# Refining an antibody Fv against ribosomal protein uL23

The starting design is an antibody Fv modelled across the strands of bacterial large ribosomal subunit protein uL23 and an adjoining helix. The structures and binding effects described here all come from computation, and none has been measured. Residues are numbered sequentially along each chain, not by an antibody scheme.

Target: MSQVVLIPHISEKAIALADTGTYVFQVPTSSNKIEIAKTVEQTFKVKVVKVTTMITKGKQVSRRYGKHAGSRKEVKKALVTLKKGDSIKLFEEGAK

Starting design: VH: EVQLLESGGGLVQPGGSLRLSCAVSGITVSDYAMNWVRQAPGKGLEWIGIITRKGKTYYATWAKGRFTISRDNSKNTVYLQMNSLRAEDTAVYYCARDKGIVLPLGELDLWGQGTLVTVSS VL: DIQMTQSPSSVSASVGDRVTITCQSSPSVELLIVSWYQQKPGKAPKLLIYETNNLESGVPSRFSGSGSGTDFTLTISSLQPEDFATYYCGGFDVLDMILTFGGGTKVEIK

Co-folded model of the target and the binder:
């Protein structure tokens, strides 16, 4: 069974979203909401209520010697909302 | 039947204040994030701010300091307090429900009819 | 606050025409949610499209949304008489909790 690679999106503002029960991941552009939900549930032992996905322009790939200009790869992000009471500690601000 | 009804609009002098109400029926107002949006005559939509389910507020940069959103759960009502009003604040003011259940996503699926605020001497 | 640059500002079209309206966000933000609204004179706006390409309940299938990154499109595949209205995009910066509307596109009878 193929698994979805989850890359946590960690920033001060993303950690603030986690306080509302919503967590941000970068995911493969080929992944779908069902696969993302299952992977998050299995990886973190939580229940997922909703997944919202979006595709954005990623960071520009800089090549010092290349002629590659202006093209950025697409990056898929997932907003994953958990069942009330569930959390992913990786995102907790002030975790001790 | 879910309805949002704005009220409290009218004529006000420059520098004055006004509080708009958004009476909500058919749902519990605190189950949703609620937005205020305005539209000057003949112009486009302009977002003012949002109050989340937990009562936290966020505002467009231009609205900060002059406009305040609040909610009274016992009256199932959202308010917009507007201070230091200017002629450019003349607009129809709408309240709107955010579609997002837990996290607001700025997708306004239910709107009131609007209330007109006119700021003039 | 993000900017949503909507174009064109107006379109003159006939029943049956394909109409395309675009919005571009700037600056680029990490988490952007785009929605589309229809507004008829004297009425409140109506949500058409949420999360880029999902039709709101009751919206005819001739409306579609697409886009990614900073560039988003609303398409009306075959314009109907009831579609003459003003259309707005909305861009929501999820991390900052800021919604911004585009300037609007008035679709008029030719």
């Amino acid at each position: 069974m193929s698994q979805v690679v989850l890359i946590p999106h960690i920033s001060e503002k993303a950690i603030a979203l986690a306080d509302t029960g919503t967590y941000v991941f970068q995911v493969p552009t080929s992944s779908n909401k069902i696969e993302i939900a299952k992977t998050v549930e299995q990886t973190f032992k939580v229940k997922v209520v909703k997944v919202t996905t979006m595709i954005t322009k990623g960071k520009q790939v800089s090549r010092r010697y290349g002629k590659h200009a202006g093209s950025r790869k697409e990056v898929k992000k997932a907003l994953v909302t958990l069942k009330k009471g569930d959390s992913i500690k990786l995102f907790e601000e002030g975790a001790k | 039947e879910v309805q949002l009804l704005e009220s409290g609009g009218g004529l006000v002098q420059p520098g004055g204040s006004l509080r708009l109400s958004c009476a909500v029926s058919g749902i519990t107002v605190s189950d949703y994030a609620m937005n205020w949006v305005r539209q000057a005559p003949g112009k486009g939509l302009e977002w003012i701010g949002i109050i989340t389910r937990k009562g936290k507020t966020y505002y467009a940069t231009w609205a900060k300091g002059r406009f305040t959103i609040s909610r009274d759960n016992s009256k199932n009502t959202v308010y917009l307090q507007m201070n230091s009003l200017r002629a450019e604040d003349t607009a129809v003011y709408y309240c709107a429900r955010d579609k997002g259940i837990v996290l607001p996503l700025g997708e306004l699926d239910l709107w009131g009819q609007g209330t007109l605020v006119t700021v003039s001497s | 606050d993000i900017q949503m640059t909507q174009s064109p500002s107006s379109v003159s079209a006939s029943v049956g025409d394909r109409v395309t309206i675009t919005c571009q966000s700037s600056p680029s933000v990490e988490l952007l949610i785009v929605s589309w609204y229809q507004q008829k004179p004297g009425k409140a706006p109506k949500l058409l499209i949420y999360e880029t390409n999902n039709l709101e309940s009751g919206v005819p299938s001739r409306f579609s949304g697409s886009g990614s990154g900073t560039d988003f499109t609303l398409t009306i595949s075959s314009l109907q008489p009831e579609d003459f209205a003003t259309y707005y995009c909305g861009g929501f910066d999820v991390l900052d909790m800021i919604l911004t509307f585009g300037g609007g596109t008035k679709v008029e009878i030719k």

At the target's helix, VL Leu95 lies against Lys13 and Leu17, VL Asp96 forms a salt bridge with Lys13, and VH Lys54 hydrogen-bonds to the backbone of Asp19. VH Leu103 spans target Leu17 and Thr22, and VH Val102 meets target Thr81. On the target's strands, VL Leu31 covers a largely nonpolar patch around Met54, VL Glu51 pairs with Lys50, and the framework residue VL Gly69 makes a backbone hydrogen bond with Ile55.

## The strand surface and the loops around it

Trial 1 makes the substitution VL L32Y in CDR-L1, where the leucine only grazes target Met54. It yields a looser predicted binder than the starting design. The tyrosine is just as marginal to the interface, so the contacts do not explain the loss.

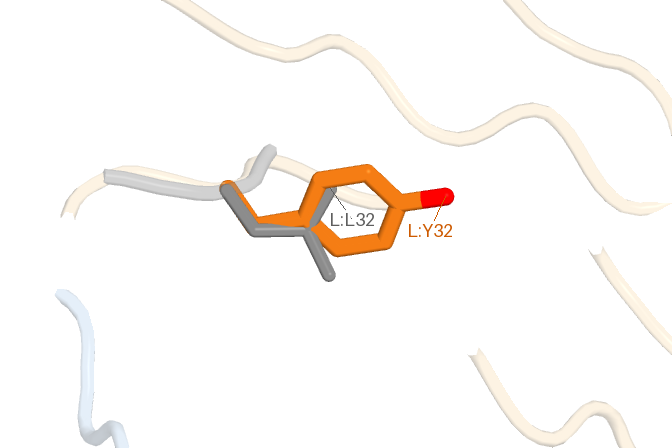
VL L32Y, with no target residue near enough to draw; close-ups show the old side chain in gray, the new one in orange and target residues in blue. In every panel, a dashed line is a polar contact in that particular model; some don't hold up in repeat predictions, and the text doesn't count them.

Trial 2 combines VH L105A in CDR-H3 with VL I33F in CDR-L1. The leucine brushes target Lys50, Thr52 and Leu79, and the isoleucine brushes target Thr52 and Met54. The pair severely compromises predicted affinity, and no reliable binding arrangement emerges. Removing bulk at one site or adding it at the other could be responsible.

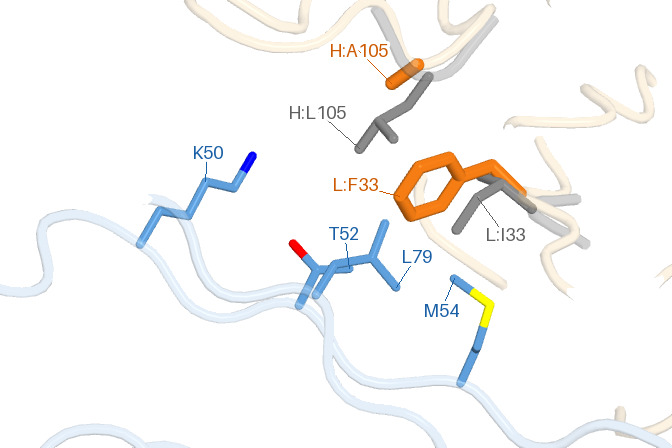
VL I33F and VH L105A, with target Lys50, Thr52, Met54 and Leu79.

Trial 3 pairs VL E30D with VL L31F. The glutamate rests against target His9, and the leucine against target Val24, Met54, Lys77 and Leu79. In the model, this variant looks like a far worse binder than the starting design, and its placement is uncertain. The rigid ring may fit the patch poorly, although the shorter acid could also contribute.

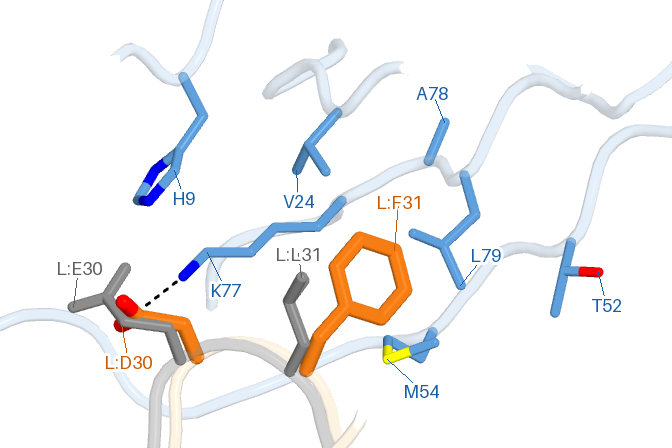
VL E30D and L31F, with target residues including His9, Val24, Met54, Lys77 and Leu79.

Trial 4 introduces VL V94P and VL D96Y in CDR-L3, replacing a valine that contacts target Leu79 and the aspartate paired with target Lys13. Predicted affinity declines sharply, leaving no dependable pose. Tyrosine cannot keep the salt bridge and proline may reshape the loop, but their effects cannot be separated here.

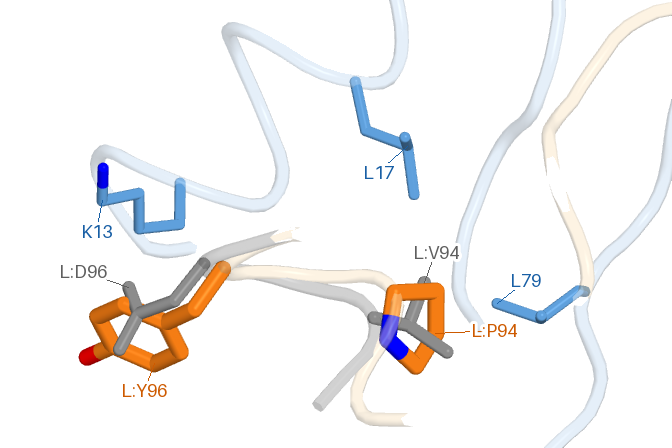
VL V94P and D96Y, with target Lys13, Leu17 and Leu79.

Trial 5, VH L105E, puts an acid where leucine lightly touches target Lys50, Thr52 and Leu79. The variant is predicted to bind less tightly than the starting design, even though the glutamate gains a salt bridge with target Lys50 and a hydrogen bond to target Thr52, and VH Ile101 now meets that lysine. A charged group must shed water to enter an interface, and the new bonds may not repay that cost.

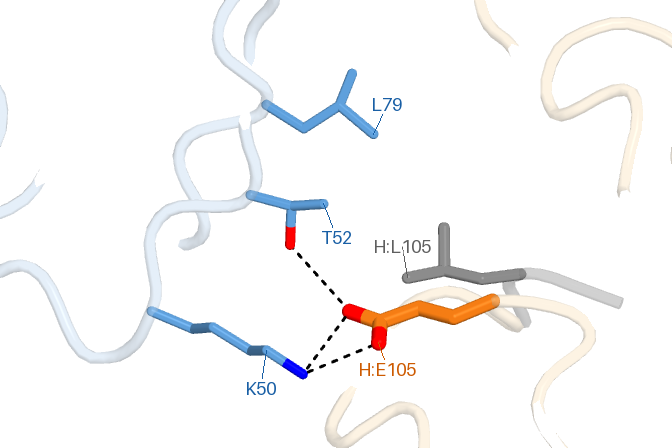
VH L105E, with target Lys50, Thr52 and Leu79.

Trial 6, VL L31V, shortens the leucine lying on target Val24, Met54, Lys77 and Leu79. The model yields a looser binder. Valine keeps target Met54 and Leu79 but no longer reaches Val24 or Lys77. In this setting, the lost packing seems to outweigh a new backbone hydrogen bond between VL Glu30 and target Lys77.

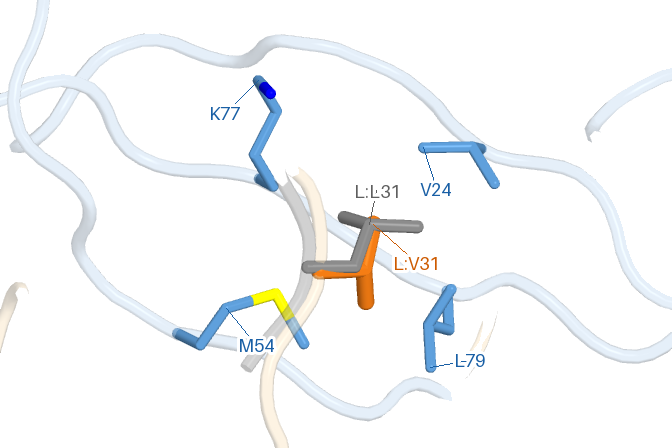
VL L31V, with target Val24, Met54, Lys77 and Leu79.

## The helix and its neighbouring strands

Trial 7 joins VL S28G to VL L95Q. The serine skims target Arg72, while the leucine lies against target Lys13 and Leu17. Together the substitutions greatly compromise computed affinity, and the complex cannot be modelled with confidence. A polar amide may be a poor replacement for leucine at the helix, and glycine may also loosen CDR-L1.

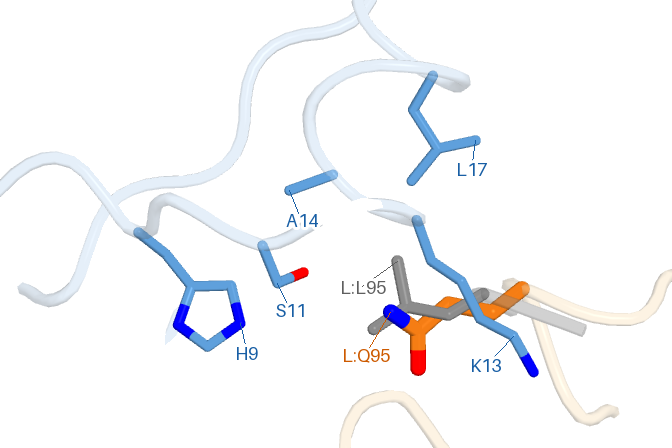
VL L95Q, with target His9, Ser11, Lys13, Ala14 and Leu17.

Trial 8, VH L103F, enlarges the CDR-H3 residue that spans target Leu17 and Thr22. The modelled variant looks like a much worse binder than the starting design and has no trustworthy pose. The junction of helix and strand probably lacks room for an aromatic ring.

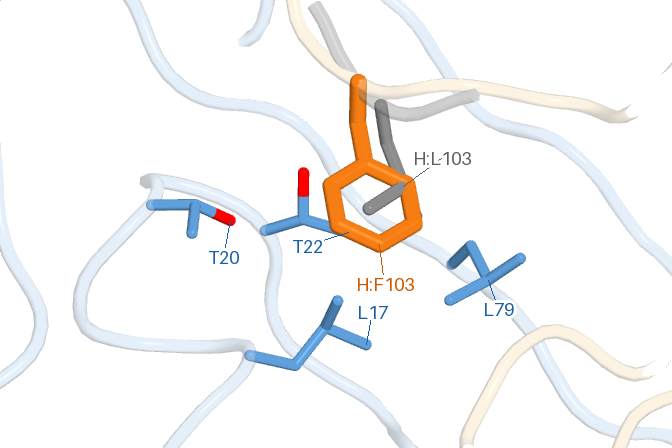
VH L103F, with target Leu17, Thr20, Thr22 and Leu79.

Trial 9, VH V102P, replaces the adjacent valine, which contacts target Thr81. Predicted affinity improves, and this variant is carried forward as the best design so far. Proline keeps target Thr81 and also reaches Thr20. Elsewhere, VL Leu31 loses target Leu79, VL Glu51 loses a salt bridge with target Lys33, and VL Ser68 loses a hydrogen bond to target Glu74. The added packing, perhaps helped by a stiffer loop, appears to outweigh these losses.

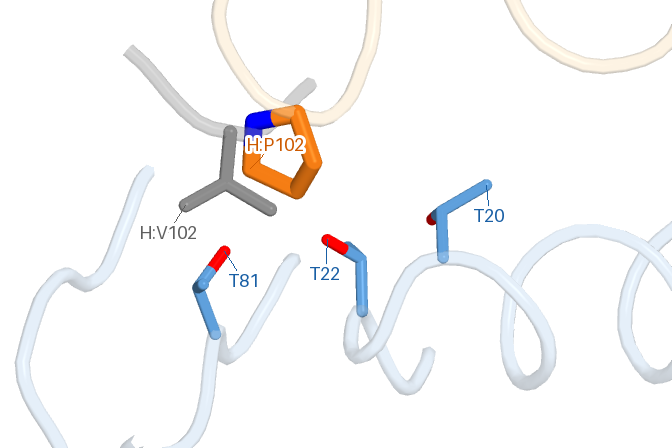
VH V102P, with target Thr20, Thr22 and Thr81.

Trial 10 repeats VL L31V on this new background, where the leucine touches target Val24, Met54 and Lys77. The variant is expected to bind less tightly than the best design so far. Valine again contacts only target Met54 and Leu79. VL Ser28 gains packing with target Lys57, and VL Glu30 and Ser68 gain hydrogen bonds to target Lys77 and Glu74, respectively. However, VH Pro102 slips from target Thr20 and VL Ile33 from target Met54, so lost packing is again a plausible cause.

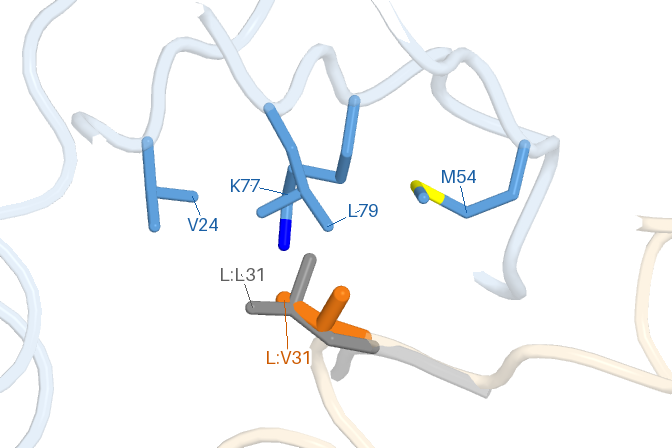
VL L31V, with target Val24, Met54, Lys77 and Leu79.

Trial 11, VL M97I, alters a CDR-L3 methionine that only grazes target Leu17. It yields a predicted binder about equal to the best design so far and is not kept. Isoleucine makes no persistent target contact, which suggests that this position contributes little directly.

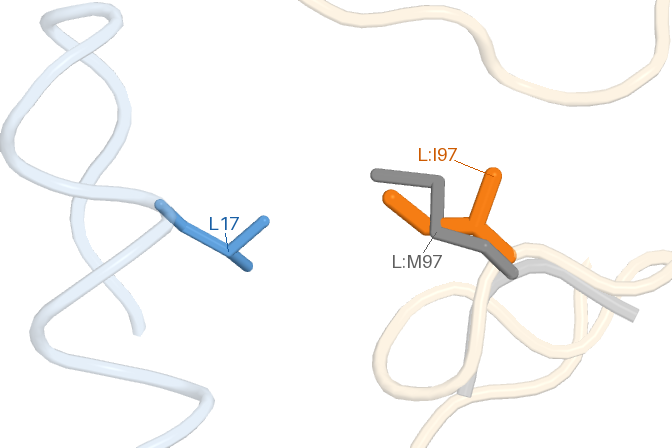
VL M97I, with target Leu17.

Trial 12, VL L95A, trims the leucine lying against target Lys13 and Leu17. The substitution severely compromises predicted affinity, and no reliable pose remains. Unlike trial 7, this trial isolates the position. The helix appears to need a sizeable nonpolar partner, which can cover both a leucine and the hydrocarbon stem of a lysine.

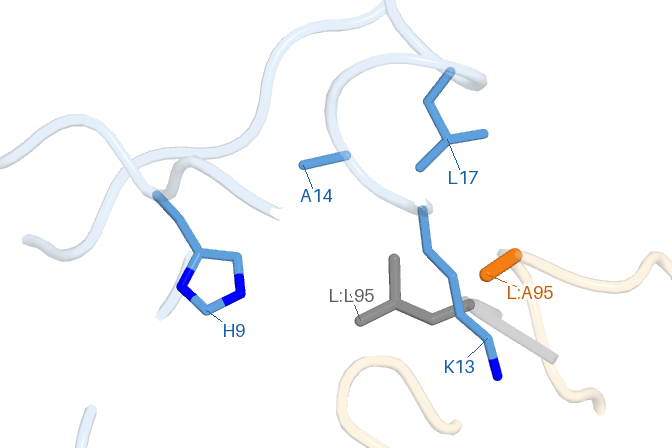
VL L95A, with target His9, Lys13, Ala14 and Leu17.

## The rim and the centre of the interface

Trial 13, VL V29S, changes a CDR-L1 valine in glancing contact with target Thr56. The modelled variant looks neither better nor worse than the best design so far and is set aside. Serine keeps the same faint contact, and VL Ser68 regains its hydrogen bond to target Glu74, apparently with little net benefit.

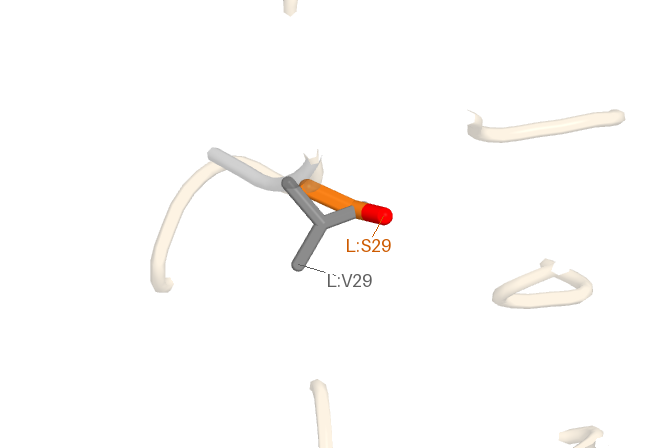
VL V29S, with no target residue near enough to draw.

Trial 14, VH L103V, shortens the leucine on target Leu17 and Thr22. Predicted affinity holds steady, so the leucine stays. Valine preserves those contacts and adds target Thr20. Set beside trial 8, this suggests that the site accepts a smaller, branched side chain more readily than a larger one.

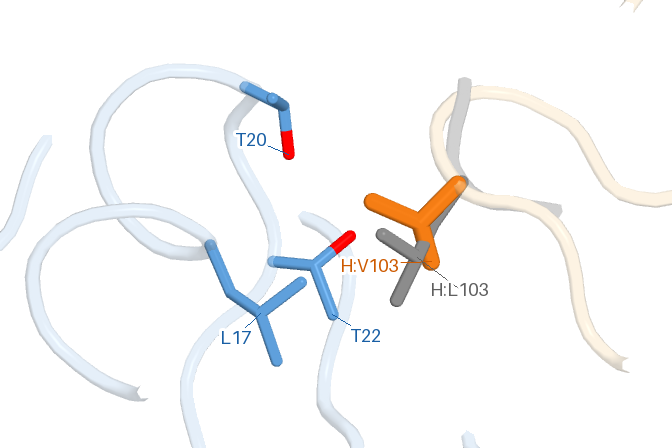
VH L103V, with target Leu17, Thr20 and Thr22.

Trial 15, VH T52D, replaces a CDR-H2 threonine that has no lasting contact with the target. The variant is predicted to bind more tightly and becomes the best design so far. Aspartate makes no lasting contact either, and the hydrogen bond from VL Ser68 to target Glu74 returns. That bond also returns in trial 13 without a gain, so the contacts leave this result unexplained. Longer-range attraction to the lysine-rich target is one possibility.

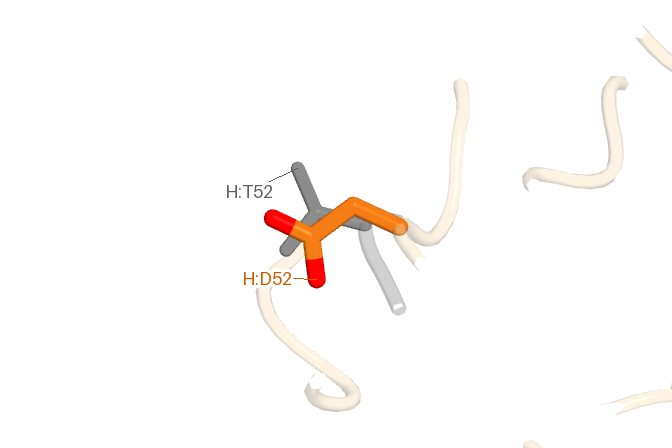
VH T52D, with no target residue near enough to draw.

Trial 16 combines VH L103T with VL L31V. The VH leucine contacts target Leu17 and Thr22, and the VL leucine contacts target Val24, Met54 and Lys77. The pair yields a tighter predicted binder than the best design so far, and both substitutions are kept.

Threonine preserves the packing while hydrogen-bonding to target Thr20 and Thr22. Valine settles on target Met54 and Leu79, VL Glu30 gains a salt bridge with target Lys77, and VL Val94 gains packing with target Leu17 and Leu79. Hydrogen bonds from VL Glu30 to target His9 and from VL Ser68 to target Glu74 disappear, as does the packing of VL Ile33 against target Met54. Since VL L31V alone is unfavourable twice, the threonine may supply the gain or may change how the valine fits. Neither is tested alone on this background, so the credit belongs to the pair.

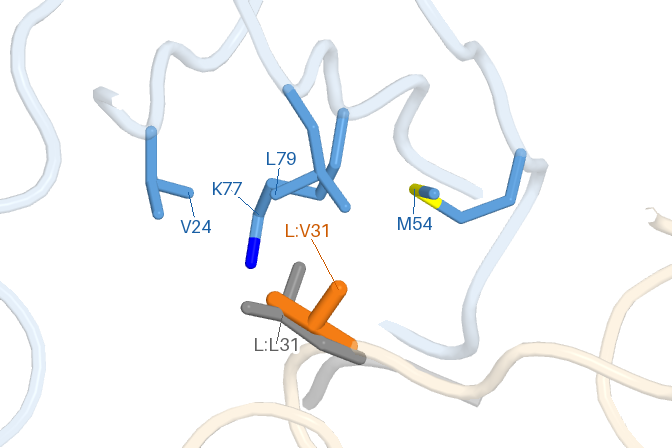
VL L31V, with target Val24, Met54, Lys77 and Leu79.

## The interface as a whole

The best design overall carries VH T52D, V102P and L103T together with VL L31V. It is predicted to bind far better than the starting design, and its interface is modelled with confidence.

Final design: VH: EVQLLESGGGLVQPGGSLRLSCAVSGITVSDYAMNWVRQAPGKGLEWIGIIDRKGKTYYATWAKGRFTISRDNSKNTVYLQMNSLRAEDTAVYYCARDKGIPTPLGELDLWGQGTLVTVSS VL: DIQMTQSPSSVSASVGDRVTITCQSSPSVEVLIVSWYQQKPGKAPKLLIYETNNLESGVPSRFSGSGSGTDFTLTISSLQPEDFATYYCGGFDVLDMILTFGGGTKVEIK

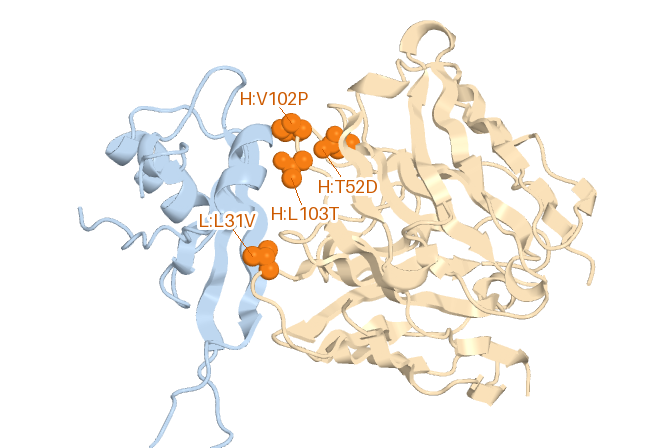
The final complex, with the target in pale blue, the binder in pale orange and side chains that differ from the start as orange spheres.

At the target's helix, the predictions favor a substantial aliphatic side chain at VL 95, beside an acid at VL 96 that pairs with target Lys13. Where helix meets strand, they favor compact residues: proline at VH 102 against target Thr20 and Thr81, and threonine at VH 103, whose hydroxyl suits target Thr20 and Thr22. On the strands, they favor an aliphatic residue at VL 31 over target Met54, with valine preferred to leucine only in the design that also carries VH Thr103 and Asp52. Acids at VL 30 and VL 51 meet the surrounding target lysines, and aspartate at VH 52 is favored without a steady contact.

The predictions argue against an aromatic ring at VH 103 or VL 32, against trimming VL Leu95 to alanine, and against glutamate at VH 105, even though it forms a salt bridge there.